# Side-chain choices in a minibinder against a viral thymidine kinase

A phenylalanine in a loop of the thymidine kinase from Mimiviridae sp. ChoanoV1 offers an aromatic surface to a binding partner. This target was paired with a 68-residue minibinder of three helices. All structures, and all gains and losses described here, are computational estimates.

Target: MDCGKINIIIGCMFSGKSTEIIRLIKRYSQINKYKLLLINHKSDSRYGNNVISSHDKVQLDCHSLEQLNDIKEKNIYKSSNVIFIEEGQFFKDLFQFVTEAADNDNKIVYVAGLDGDYKRNEFGDICKLIPHAEEIVKLKAICSKCNDGTEANFTKRIIDNCSIELVGSKESYIPVCRKHYNEKNK

Starting binder: SDEAIYVQMMILAEAFFDYILQGKLDKAEEVYEYYRKNLPDSSAVGRKYYKEMKDILDWVKERRRRRQ

Structure prediction before any mutation:
């Protein structure tokens, strides 16, 4: 019988956390004994995000939740043995859910999220999970200001917005190294 | 500028992966096609994102086709 595990994937914006989750899903889905559950935090949990696209669903069994505990009574939770949680920093019940899923229900849990906000303060329950994890991976981006491959650990808010019609207006953030995080915008 | 183009590549790549994880294949494909048509592939980073998006999109489409 497999025991539960907790794995944490952290890093600044643009560090590749979502890509790492997709890579893991591809690897696990090659093995028949693993039944996968993907949970994301839906800033817009209205039906248009999940229900409208269900006829074109990509079969990742993605569930958008505001509270993780709501999934525990559903058949998909009971039948799954590997759980992926995106945007873990936004779930108020993250610590309780993840420790119970691994300790009591023997789930293999992957939590992806921001360890710190753009001011470098702790974000949600992400850091509380560290003593409970078998593995912690901190992913890095490429510093957009150095332009030489220097790694970036920090999310910097910038004054100039970048608006792309396909994805709408986004708050303007860039990944930067420590030097450029502390540099004043001119 | 070069910085603005790099930011556009990062925003589009992140949006693509988010759409894939949300199960929104049509939106992910729309972002992929925009990226393919409009962003230069002259940098190693740009080519890497392009290849990753294509590989994931192909994998997701194959899984959907096998489902029925």

The binder's first helix ran past that phenylalanine, target F14, while its second met target L166 and its third met target I22 and K26. Edits always refer to the binder. Each design was built on and compared with the reference, the best design so far.

## 1. L21K and V31I

L21K with V31I was far inferior by the score. Binder L21, in helix 1, had nestled against target S18, I21, I22, L38 and E86, whereas binder V31, in helix 2, only grazed target L166 and V167. The variant had no reliable pose. A charged lysine may have suited this largely hydrophobic patch poorly.

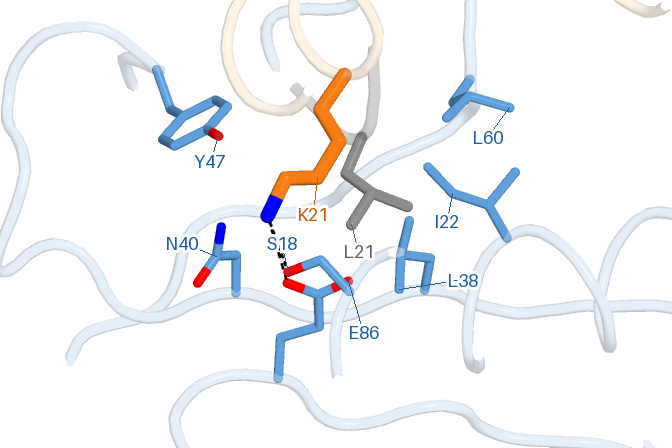
L21K near target I22, L38 and E86, with the old side chain gray, the new one orange and target residues blue. Dashes in these pictures mark polar contacts in a single prediction; the text counts only contacts that most of the models share.

## 2. E3V and L21E

Combining E3V and L21E gave a far inferior score. Valine could not keep the salt bridge from binder E3, in helix 1, to target K145, and glutamate at 21 risked repelling target E86. No dependable pose emerged to separate these possibilities.

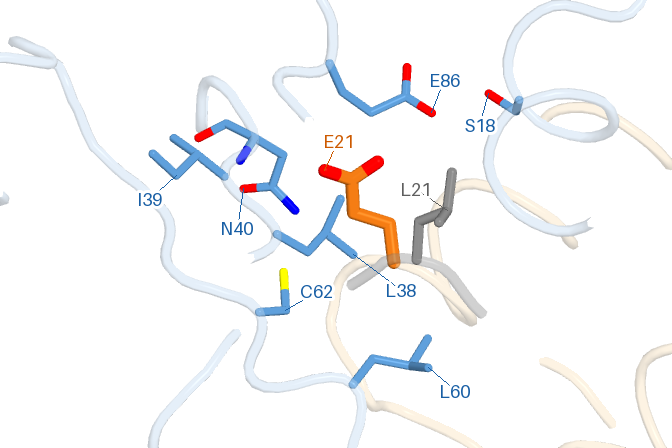
L21E, laid onto the reference pose, near target S18, L38 and E86.

## 3. L21K and V31A

L21K paired with V31A was far inferior by the score, and its placement was uncertain. Lysine at 21 had now fared badly with both a larger and a smaller residue at 31, casting suspicion on the shared edit.

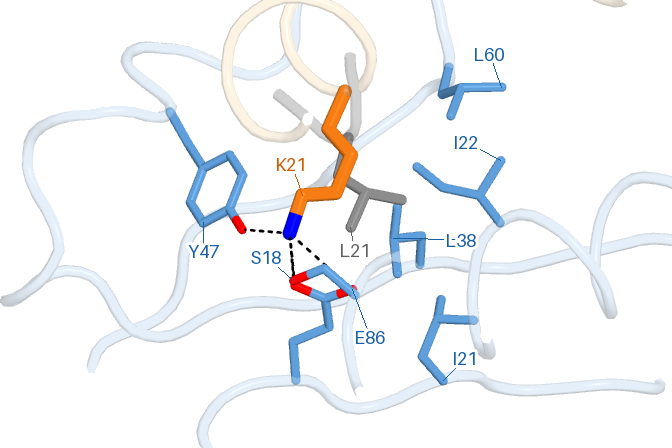
L21K among target I21, I22, L38 and E86.

## 4. Y6M and W59H

The score for Y6M with W59H was far inferior. Binder Y6, in helix 1, had rested on target S144, and binder W59, in helix 3, on target K26. No credible pose remained, perhaps because both replacements offered less flat surface for packing.

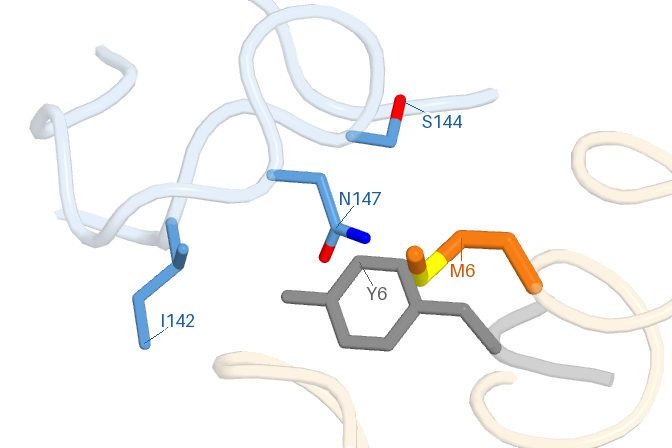
Y6M near target I142, S144 and N147.

## 5. L12R and E14I

With L12R and E14I, the design was far inferior by the score and could not be placed reliably. In helix 1, binder L12 had touched target I164, and binder E14 had lain against target F14. Arginine may have been too polar for the isoleucine, or the branched residue at 14 a poor fit.

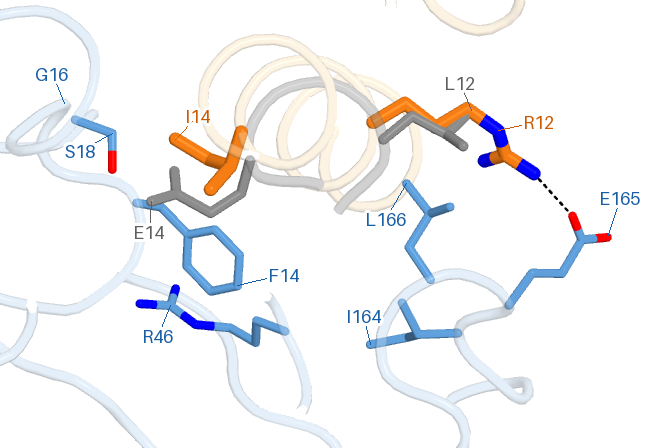
E14I and L12R near target F14, I164 and L166.

## 6. E3D and W59E

E3D with W59E scored as far inferior. Aspartate kept the charge facing target K145 but shortened its reach, and glutamate replaced the broad ring on target K26. Although both acids could in principle pair with those lysines, no trustworthy pose was found.

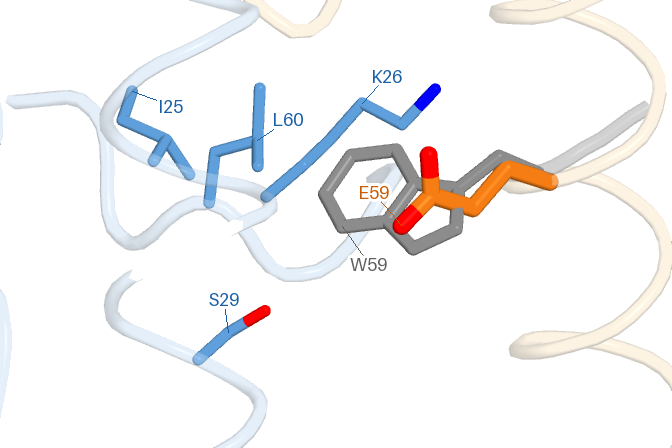
W59E, laid onto the reference pose, near target K26, S29 and L60.

## 7. M10F and L12E

The pair M10F and L12E proved far inferior by the score. Binder M10, in helix 1, had fitted against target F14 and P175. A rigid ring there, or a charge beside target I164, might explain why the pose became uncertain.

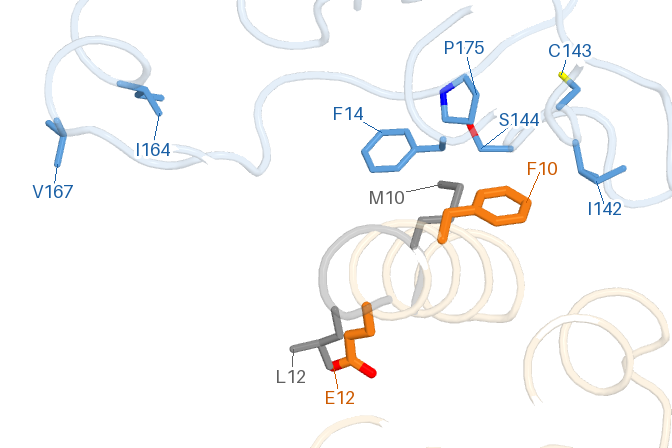
M10F and L12E near target F14, I164 and P175.

## 8. Q22K and R67N

Q22K with R67N was superior by the score and became the reference. Binder Q22, in helix 1, had only brushed target N40, N50 and C62. The lysine formed a salt bridge with target D44 and a hydrogen bond to its backbone. In helix 3, binder position 67 went from marginal contact to none that persisted.

Elsewhere, binder Y19 and K27 gained hydrogen bonds to the backbones of target Y47 and L166, respectively. Binder R63 gained one to target S29, while binder D18 lost its bond to target S18. The new charge pair plausibly helped, though it was not tested alone.

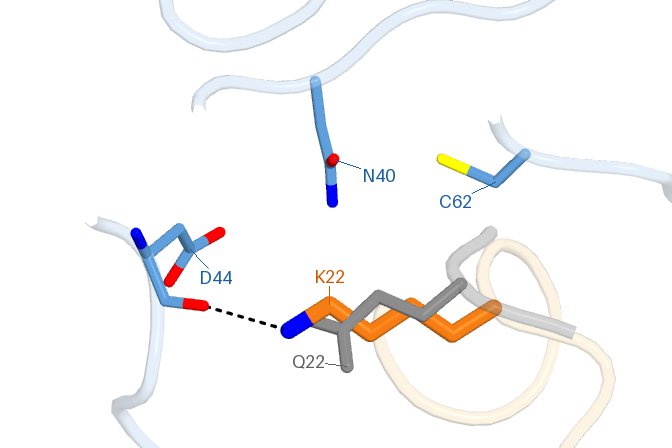
Q22K beside target N40, D44 and C62.

## 9. K24Y and Y49R

By the score, K24Y with Y49R was superior, and both edits were carried forward. In the loop after helix 1, binder K24 had leaned on target I52, and the tyrosine lay against target V51 and K57 instead. Binder Y49, in helix 3, had lacked a steady partner, but arginine, a long hydrogen-bond donor, reached target T19.

Binder Y19 also settled on target V51, and binder V31 on target L166. Either edit could have brought the gain.

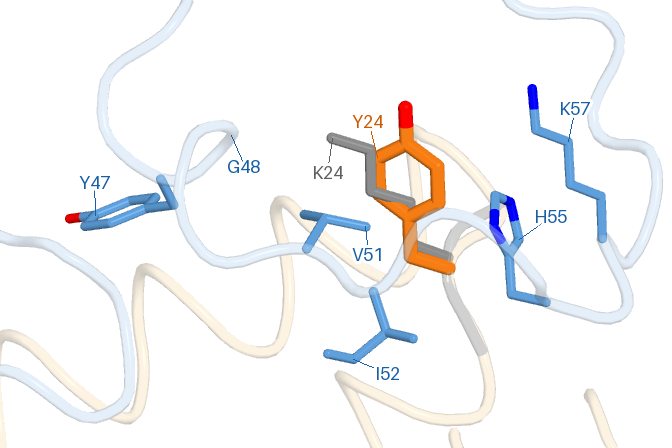
K24Y near target V51, I52 and K57.

## 10. M10I and E14V

M10I with E14V was far inferior by the score. Isoleucine kept target F14 and P175 and added S144. Valine kept target F14 but lost the glutamate's contact with target Y47, and the bond from binder R49 to target T19 disappeared. Short, β-branched residues may have lacked reach here, and they also favor helices less.

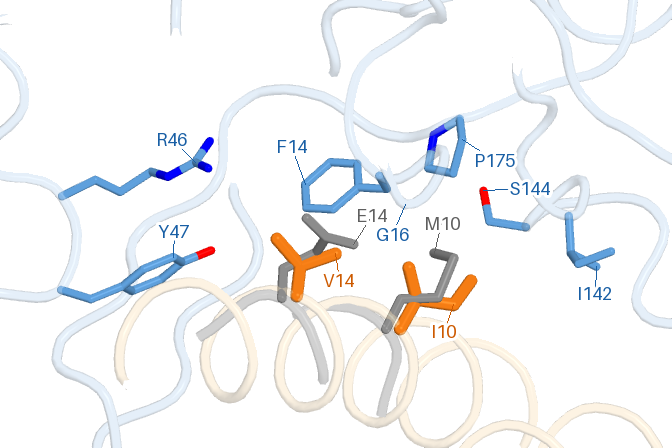
M10I and E14V around target F14, Y47 and P175.

## 11. V7R and L21I

The design carrying V7R and L21I was superior by the score and took over as the reference. In helix 1, arginine at 7 retained valine's packing on target C162 and I174, added I158, and hydrogen-bonded to the backbones of target D160 and E171. Its long stem and polar tip could evidently serve both kinds of surface.

Isoleucine at 21 kept target I22, L38 and E86 and exchanged target S18 for target I21, preserving a hydrophobic fit. Binder E3 stopped packing on target K145, though their salt bridge survived. The two edits' contributions could not be separated.

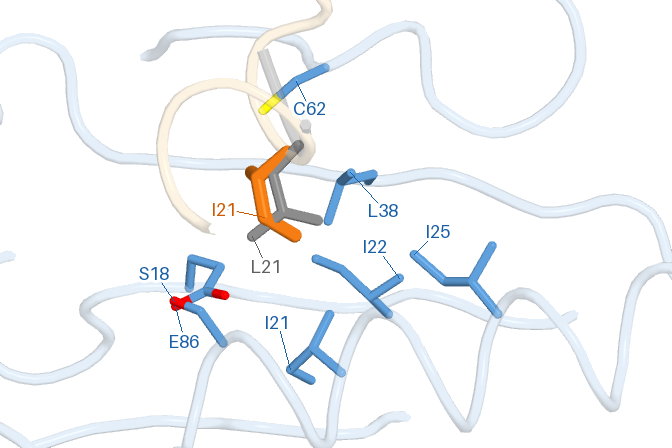
L21I among target I21, I22, L38 and E86.

## 12. E3Y and I21P

E3Y with I21P produced a far inferior score and no reliable pose. Tyrosine removed the charge facing target K145. Proline, which lacks a backbone NH, may have distorted helix 1 where it met target I22 and L38.

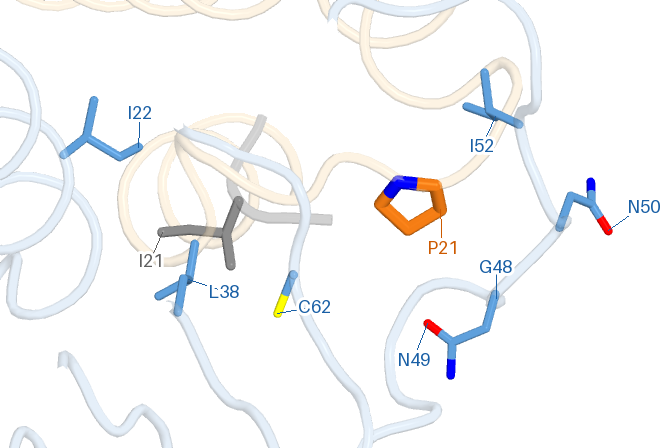
I21P, laid onto the reference pose, near target I22, L38 and C62.

## 13. F17W and E30S

F17W and E30S together were far inferior by the score. In helix 1, tryptophan kept phenylalanine's packing on target T19 and I22 and added a hydrogen bond to T19, while binder R49 lost its own. In helix 2, serine scarcely reached target L166, where glutamate had packed, and binder K27 lost its backbone bond to that leucine. These losses apparently outweighed the new bond.

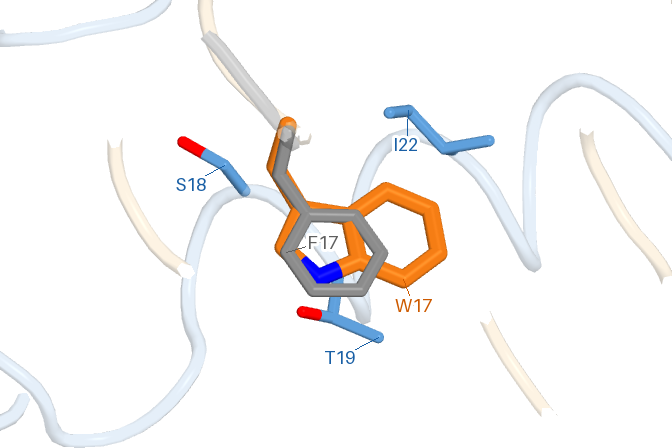
F17W beside target S18, T19 and I22.

## 14. F17G and I21N

For F17G with I21N, the score was far inferior. Glycine gave up nearly all the ring's contact with target T19 and I22. Asparagine hydrogen-bonded to target E86 and the backbone of target S18 but lost target I21.

Binder K22 gained contact with target N40, but binder D18 came close to the like-charged target E86, binder E30 left target L166, and binder R49 lost target T19. Polar bonds seemingly could not replace the hydrophobic packing.

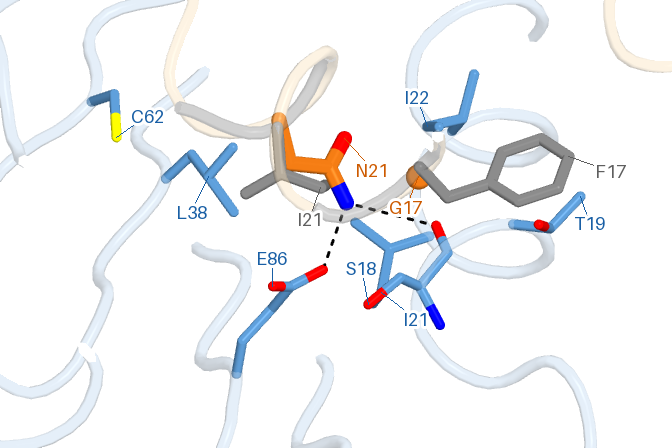
I21N and F17G near target S18, I22 and E86.

## 15. L12F and R64Y

L12F with R64Y came out far inferior by the score. Phenylalanine kept leucine's partners, target I164 and V167, and binder position 64, in helix 3, stayed marginal near target D56.

Nearby, binder R7 lost its bond to target D160, Q8 left target I164, and I11 left target C162. Binder E14 and D18 gained contacts with target K170, the latter a salt bridge. The larger ring may have shifted helix 1.

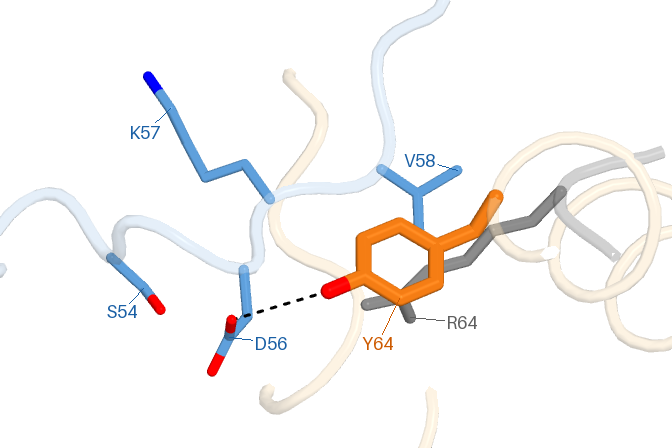
R64Y near target D56 and K57.

## 16. E30A and V60I

The score placed E30A with V60I as far inferior. Alanine lost target L166, and binder position 60, in helix 3, went from no steady contact to grazing target L60. The same target K170 contacts appeared, while binder I11 left target C162 and I164, and binder L12 left target I164. Shortening residue 30 may have loosened the fit, but its contacts did not directly explain these shifts.

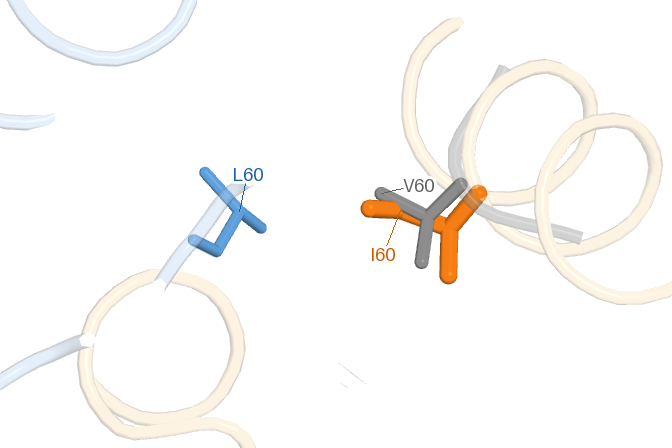
V60I beside target L60.

## 17. M10I and E30P

M10I with E30P was inferior by the score. Isoleucine held target F14 but lost P175, and proline only skimmed target L166. Binder R7 and K27 lost their bonds to the backbones of target D160 and L166, and binder Y24 left target V51. Proline may have disturbed helix 2, though isoleucine could share the blame.

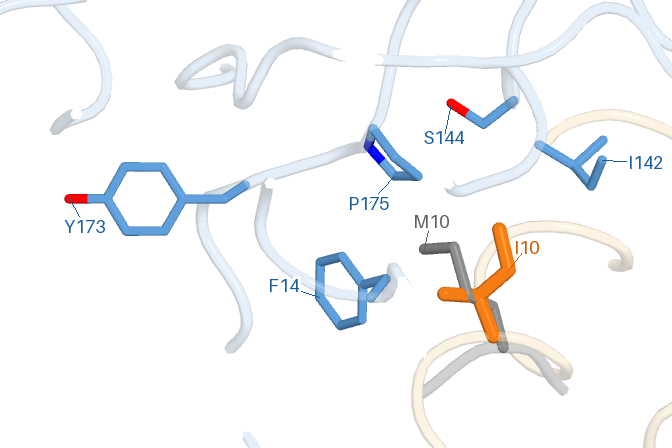
M10I near target F14, S144 and P175.

## 18. M10F and R63Y

A far inferior score followed M10F with R63Y. Phenylalanine left target F14 and P175 for I142 and S144, suggesting that the ring did not fit methionine's place. Binder position 63, in helix 3, remained peripheral near target Q59. Binder Y6 gained target N147, but binder L12 lost target V167 and binder R49 lost target T19.

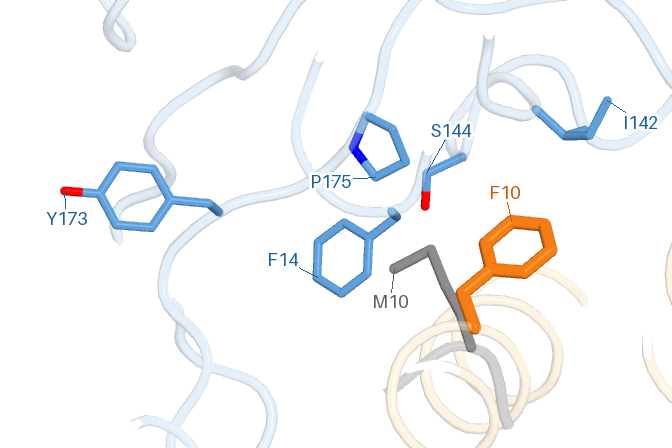
M10F near target F14, I142, S144 and P175.

## What the predictions favor

Design 11 was the best overall, carrying V7R, L21I, Q22K, K24Y, Y49R and R67N. It was far superior to the start by the score, with a confidently predicted interface.

Final binder: SDEAIYRQMMILAEAFFDYIIKGYLDKAEEVYEYYRKNLPDSSAVGRKRYKEMKDILDWVKERRRRNQ

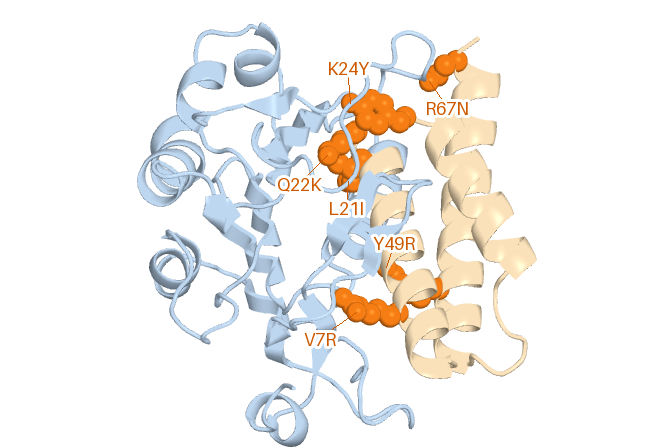
The final complex, with the target pale blue, the binder pale orange and side chains that differ from the start as orange spheres.

Because edits came in pairs, preferences at single positions remain inferences. The predictions favor a hydrophobic face on helix 1: flexible M10 against target F14 and P175, aliphatic I11 and L12 against target I164, F17 against target I22, and isoleucine or leucine at 21 against target I22 and L38.

Around that face, they favor long charged side chains: binder E3 at target K145, R7 at the backbones of target D160 and E171, K22 at target D44, and R49 at target T19. Binder E14 and E30 appear useful for their reach toward target Y47 and L166, and aromatic Y24 and W59 for covering target V51 and K26.

The predictions argue against polar residues or proline at binder position 21, branching or a ring at 10, charge or extra bulk at 12, and shortened side chains at 14, 30 or 59. They also disfavor gaining a polar contact at the expense of existing packing.